Scientist: The target is a DJ-1/PfpI family protein from Feifania hominis: MMYLFLADGFEEMEAVAPMDILRREGMQLKLVGVPDIKVTGAHGLEVICDMRPEHVDLETLKMVILPGGPGYENLEKNERVMQILDFAYESGCFIGAICAAPSILGRRGMLKGRRATCYPGFESQCEGMIHAKEPVVRDGQIVTANGPGAAAEFGFRLLELYYGDRRTNALRRKMMA

The starting design is a 74-residue minibinder: SELERRARELPGDLTPAERRELVRVYREIKERNARAGREARRERGRRGYLSDEDKAEIREARFEILLRRLRREQ

Computed backbone of the complex, before any changes:
Amino acid sequence: MMYLFLADGFEEMEAVAPMDILRREGMQLKLVGVPDIKVTGAHGLEVICDMRPEHVDLETLKMVILPGGPGYENLEKNERVMQILDFAYESGCFIGAICAAPSILGRRGMLKGRRATCYPGFESQCEGMIHAKEPVVRDGQIVTANGPGAAAEFGFRLLELYYGDRRTNALRRKMMA
Amino acid sequence: SELERRARELPGDLTPAERRELVRVYREIKERNARAGREARRERGRRGYLSDEDKAEIREARFEILLRRLRREQ
């Protein structure tokens, strides 16, 4: 199961683009509302999520996805979300974070010595990262992206972790990407 | 060894049974912390967070799980 975490203030492009791409290929993805299922994005999109953080099933957990926008602060202050993130990291699950959300990983020591990227201005908060110039960067279990303009490619790079380059490139072409 | 290096480098690749074993380790840590947290609530302490030692315990459990799998596949 892939879990995409949404709190009030989430960046709509950074949530919806990876969700669409991953679900289009039949990936099992659930939206986790933080702290509860009804959330409103930074630009007014209201979403009814599938579950709350306490309902996340660690036994089926494969990936944690953290969108940016001002809502990144509401993700980080939630203790259950941070426990799930810590478990995902230590158990070797994949982690995707985009825009401001990579700074959450940085503060938790998850970017130390890794190639990563983030939204301009968040670099010092991505503690210990080797800042890459690419819009989307993978290093080991972690994929980072630098903002809403990278949201579709962020989704493709997450899909690539399971489908490989050939099949993912076929989807990029089919989607005019 | 080569098997140990491979076990450390396999992200996101646990079988359902292996994942259940690792979740049991996590739950045991959480129960241990809850018992300690009852005492720490009287004094001070942070509940629900994993210590660096707890995180290392999860990481080592994952390593041992994967090493066992890789040895069986040889």

Colleague: Every structure and change in binding discussed here is predicted, not measured.

Scientist: Does binding go up, go down or stay flat after Y49F in the binder?

Colleague: Flat, by prediction, so the parent sequence, our best so far, stays. Loop residue Y49 rests against the target's E79. Without the hydroxyl, the ring also reaches target M82 and Q83, to no evident benefit.

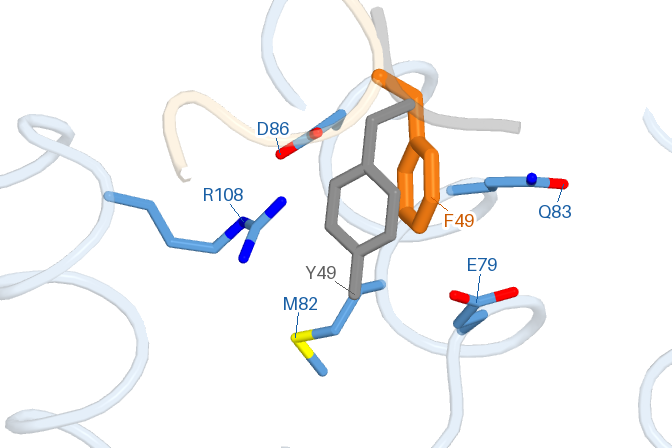
Y49F, with the old side chain gray, the new one orange, and target E79, M82, Q83, D86 and R108 blue. Each close-up shows one of several predicted models, with close polar atoms joined by dashes; a bond that most other predictions lack is treated as absent in the text.

Scientist: Should G12R+Y26F+K30R bind worse than the parent sequence?

Colleague: Yes, it is predicted to. Binder position 12 loses its backbone hydrogen bond with target G92. F26 keeps the tyrosine's partners, and R30 hydrogen-bonds to target Q83 but sits near the target's positive R80. The lost bond or charge repulsion could be responsible, though neither is isolated.

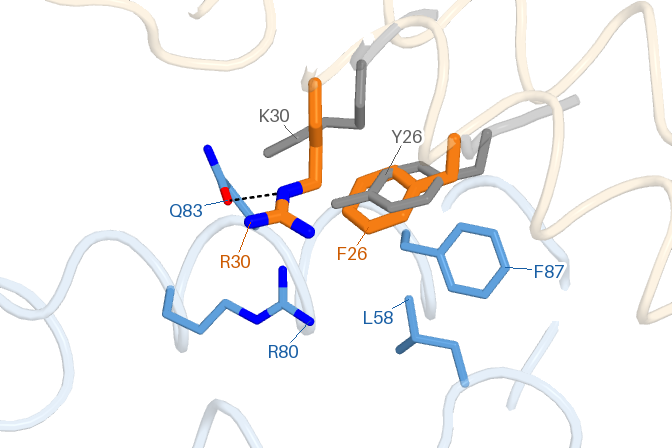
Y26F and K30R beside target L58, R80, Q83 and F87.

Scientist: How should R62M rank against the parent sequence?

Colleague: Below it in predicted binding. From helix 3, R62 lies against target S91 and G92 and hydrogen-bonds to the S91 backbone. Methionine keeps only the packing with S91. Its side chain cannot donate a hydrogen bond, which probably contributes.

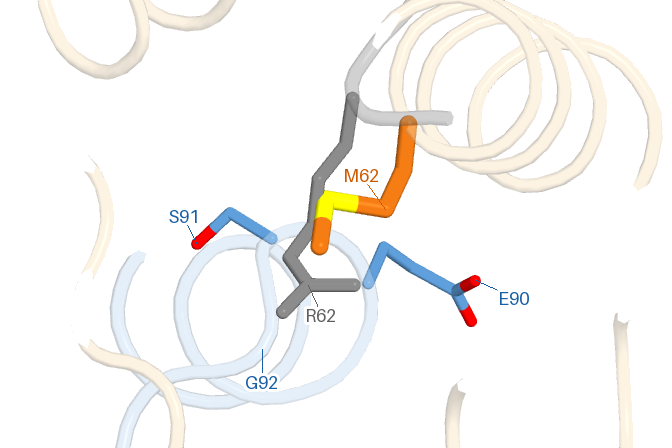
R62M beside target E90, S91 and G92.

Scientist: Hypothetically, would V23T+Y26F+R27L make binding worse or better?

Colleague: Worse, as modelled. In helix 2, V23 contacts target L58, E59 and F87, whereas the more polar threonine reaches only E59. L27 gives up the salt bridge to that glutamate, while F26 packs as before. The losses at 23 and 27 are plausible causes, but their effects cannot be separated.

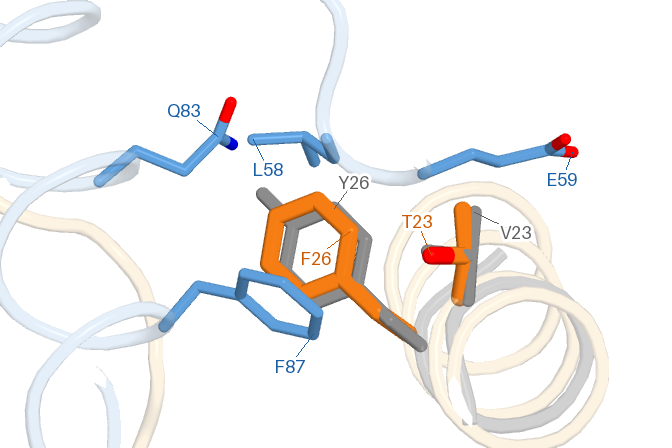
V23T and Y26F with target L58, E59, Q83 and F87.

Scientist: Up, down or flat after L14M+R19E+L50I?

Colleague: Far down in the prediction, with no reliable placement of the binder. Loop residues L14 and L50 only graze the target in the parent sequence, while R19 lies against target E59. A glutamate there might be repelled, but there are no trustworthy new contacts to check.

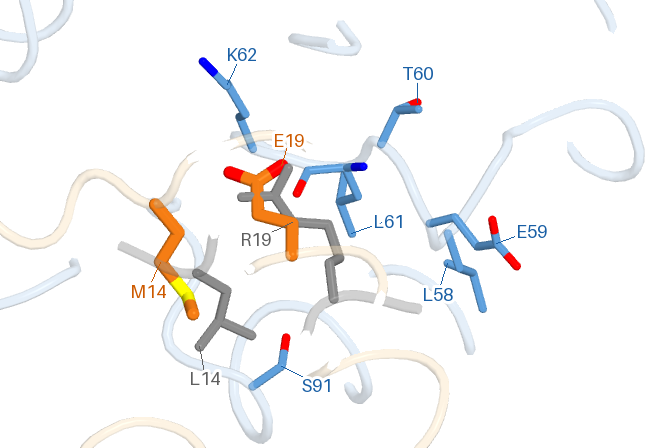
R19E and L14M near target L58 through K62 and S91.

Scientist: Should L50A alone bind worse than the parent sequence?

Colleague: Yes, weaker binding is expected. L50 just brushes target D86, and alanine makes no lasting contact. So small a change in contact does not really explain the drop; perhaps leucine helps shape the binder's loop.

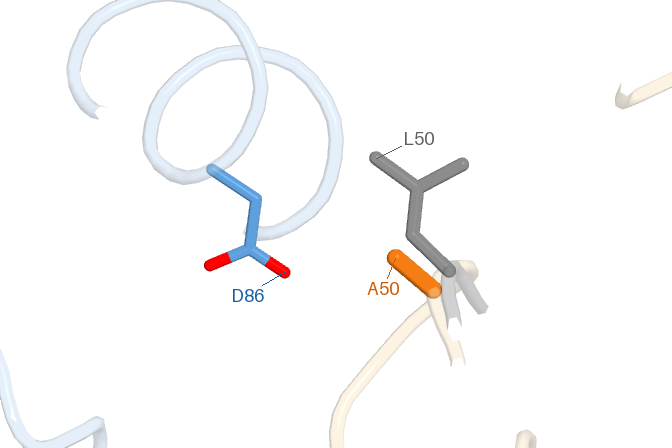
L50A near target D86.

Scientist: Where does the K30H design rank?

Colleague: Below the parent sequence in computed binding. Both side chains only skim target Q83 from helix 2, and the binder's R19 even gains a hydrogen bond to the backbone of target L61. The contacts leave this result unexplained.

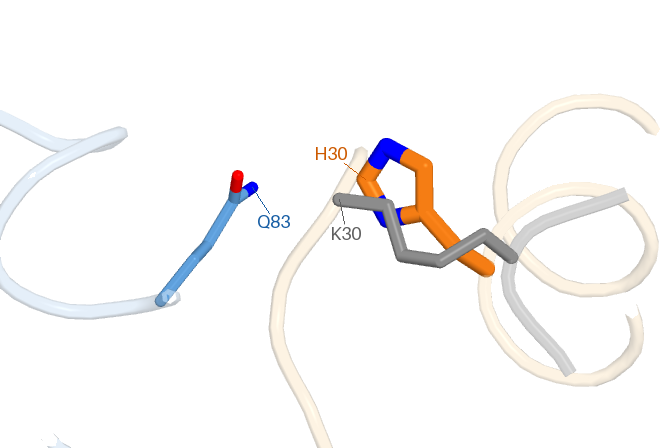
K30H near target Q83.

Scientist: Would P11A make it a worse binder or a better one?

Colleague: Neither, by prediction. P11 sits in a loop against target F94 and Q141. The smaller alanine keeps only Q141, so losing this contact with F94 appears tolerable.

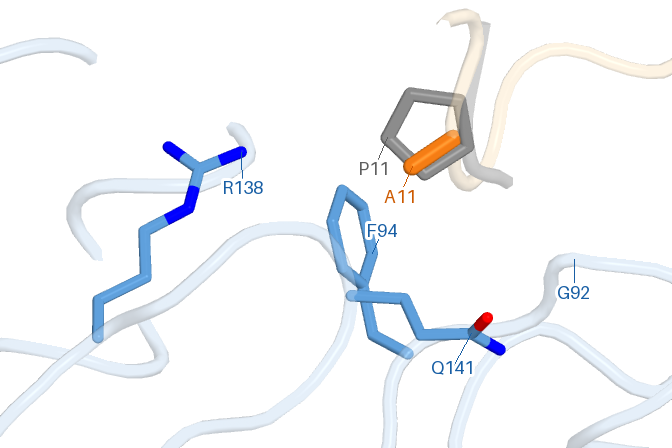
P11A with target G92, F94, R138 and Q141.

Scientist: Which way does binding move, if at all, after R20Q+R27H+R59E?

Colleague: Sharply down, as computed, and no dependable complex emerges. In the parent sequence, R20 touches target E59, R27 forms a salt bridge with it, and R59 forms another with target E90. Removing these arginines and putting a negative charge opposite E90 probably spoils the match to this acidic surface.

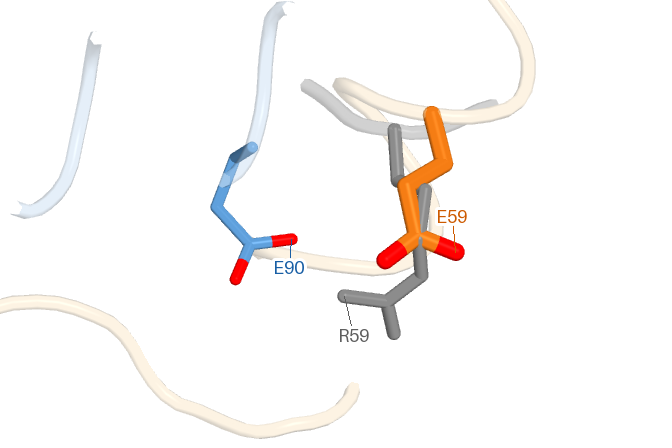
The binder's R59E beside target E90.

Scientist: Should P11L+G12Y+L14I bind worse than the parent sequence?

Colleague: No, the prediction is about the same. L11 leaves target F94 and Q141, and position 12 loses its backbone bond to target G92. However, Y12 settles against target F94, G140 and Q141 and hydrogen-bonds to the Q141 backbone, which may compensate. I14, like the leucine, hardly meets target S91. The starting design remains the parent sequence.

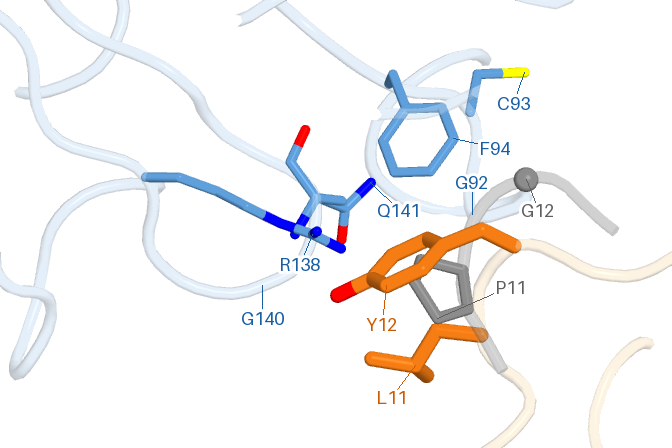
G12Y and P11L with target G92, F94, G140 and Q141.

Scientist: How should R19M+G45P+E53A rank against it?

Colleague: Above it in predicted binding, so all three replacements enter the parent sequence. In helix 2, M19 keeps the contact with target E59 and adds target F87, an aromatic ring that suits a flexible, nonpolar side chain. Positions 45 and 53 make no stable target contact before or after, though proline might stiffen the loop and alanine favor helix 3. No single replacement can take the credit.

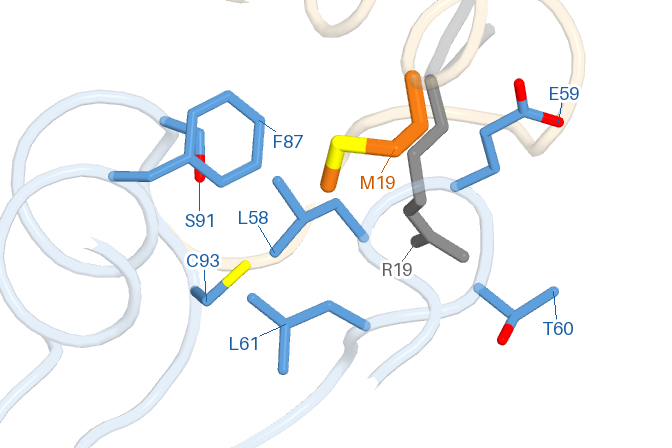
R19M with target L58, E59, L61, F87 and S91.

Scientist: Would R62H make this new parent sequence bind worse or better?

Colleague: Worse, as modelled. Histidine keeps the hydrogen bond to the target's S91 backbone but loses contact with neighboring G92, whose bond to binder G12 also disappears. A salt bridge does appear between binder D13 and target K62. Since methionine also loses G92, arginine's combination of reach and hydrogen bonding seems to matter.

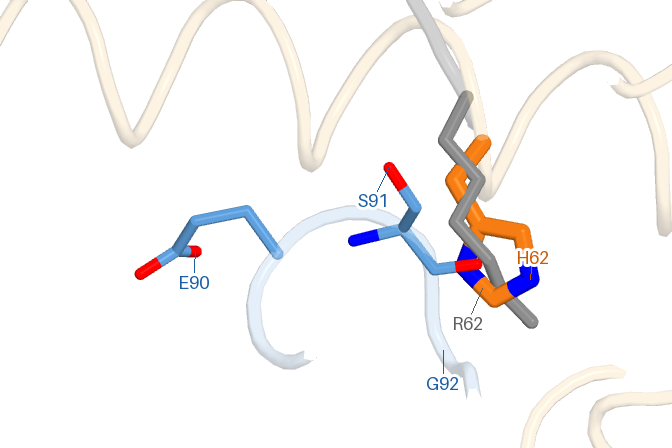
R62H beside target E90, S91 and G92.

Scientist: Is binding up, down or flat after P11V?

Colleague: Up, by prediction, and V11 joins the parent sequence. Valine touches target F94 and Q141 just as proline does, so the partners alone do not explain the gain. Its branched, nonpolar shape may fit more snugly, where alanine falls short of F94 and leucine, in its combined design, sits elsewhere.

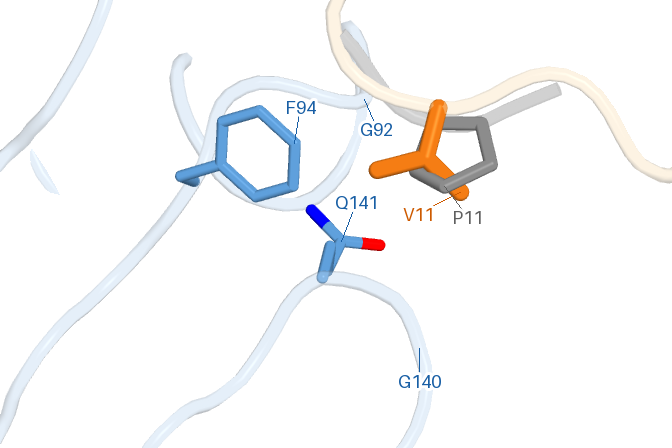
P11V with target G92, F94, G140 and Q141.

Scientist: Should Y49A bind worse than that parent sequence?

Colleague: No, similar binding is expected, and Y49 stays. In this background the tyrosine has no persistent target contact, and neither does alanine. Together with Y49F, that suggests this side chain contributes little.

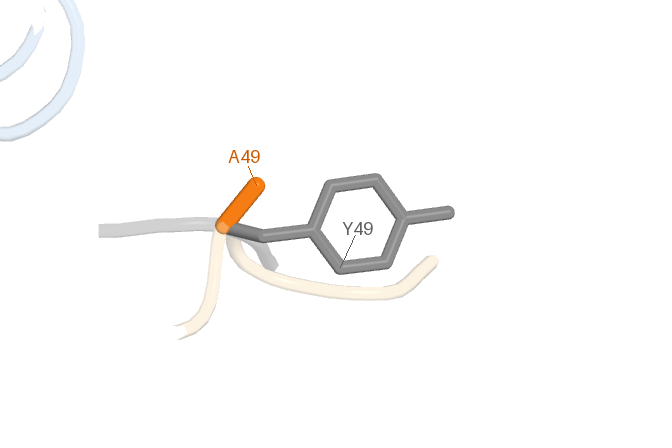
Y49A, with no target residue close enough to be drawn.

Scientist: Where does P16H+M19N+Y26T rank?

Colleague: Far below the parent sequence in computed binding. H16 and N19 both hydrogen-bond to the backbone of target E59, and N19 also to that of L61. But position 19 loses target F87, and the shorter T26 loses target L58. Binder R27 also drops its salt bridge, and K30 a hydrogen bond it makes to target Q83 in the parent sequence. The new polar bonds apparently cannot make up for those losses.

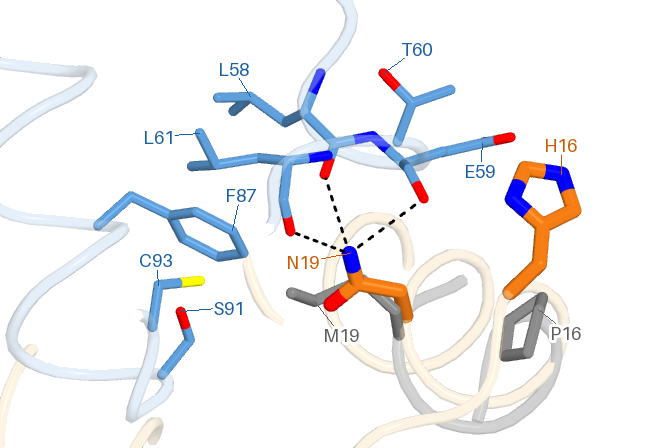
M19N and P16H with target L58, E59, L61 and F87.

Scientist: Hypothetically, would V11K weaken binding or strengthen it?

Colleague: Weaken it, according to the prediction. Lysine still meets target F94 and Q141, so no lost partner accounts for this. Its charged end may be costly to shield from water where a compact, nonpolar valine fits.

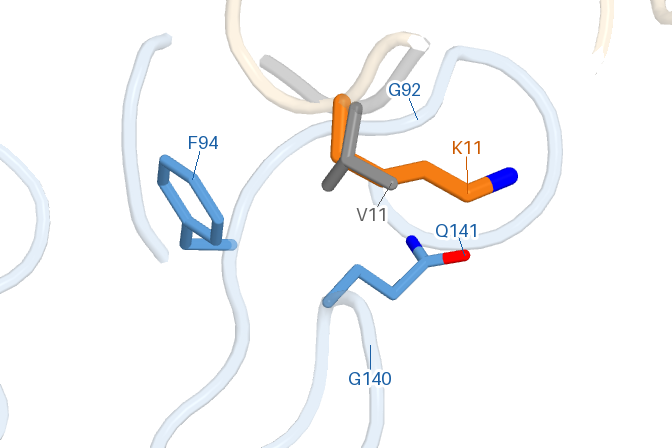
V11K with target G92, F94, G140 and Q141.

Scientist: Up, down or flat after L22I+R27N+R59I?

Colleague: Far down, as computed, with no credible bound arrangement. In the parent sequence, L22 nestles against target F87 and S91, while R27 and R59 pair with target E59 and E90. Neither asparagine nor isoleucine can form those salt bridges, and I22 branches closer to the backbone than leucine. Any of these changes could contribute.

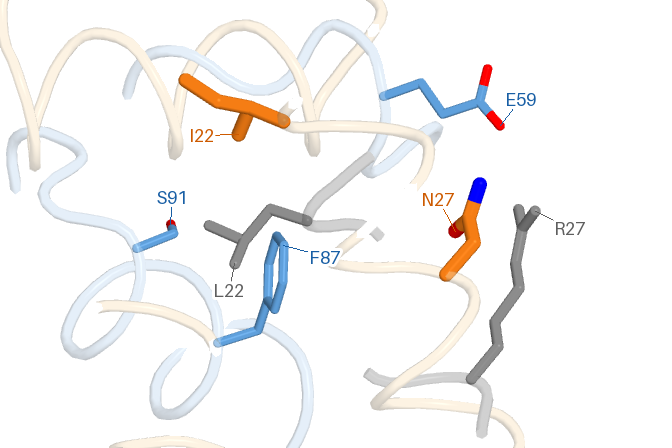
R27N and L22I, laid onto the parent sequence's pose, with target E59, F87 and S91.

Scientist: Which design is best overall?

Colleague: The one carrying P11V+R19M+G45P+E53A. Its predicted binding is far better than the starting design's, and its interface is modelled with confidence.

Its sequence is: SELERRARELVGDLTPAEMRELVRVYREIKERNARAGREARRERPRRGYLSDADKAEIREARFEILLRRLRREQ

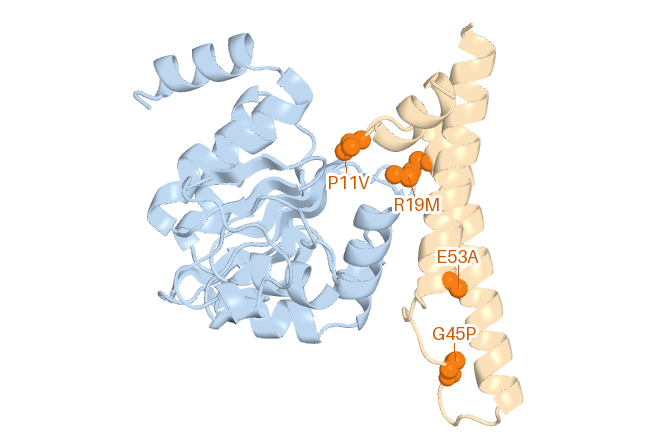
The whole final complex, with the target pale blue, the binder pale orange, and side chains that differ from the start as orange spheres.

Scientist: What does this target want from a binder?

Colleague: The predictions favor a largely nonpolar face on helix 2, with M19, L22, V23 and Y26 covering the target patch around F87 and L58. Beside it, they favor positive side chains at binder positions 27 and 59 to pair with target E59 and E90. The evidence for both features comes from combined replacements. Single replacements support valine at 11 against target F94 and Q141, and arginine at 62 reaching target S91 and G92. They also favor keeping the binder's K30 and L50, for less clear reasons.

Binder G12 supplies a backbone bond to target G92, although a loop reworked to include Y12 does about as well, and position 49 tolerates phenylalanine or alanine. The predictions argue against lysine at 11, methionine or histidine at 62, and combinations that put small polar residues on the nonpolar face, remove the salt-bridging arginines or bring like charges together.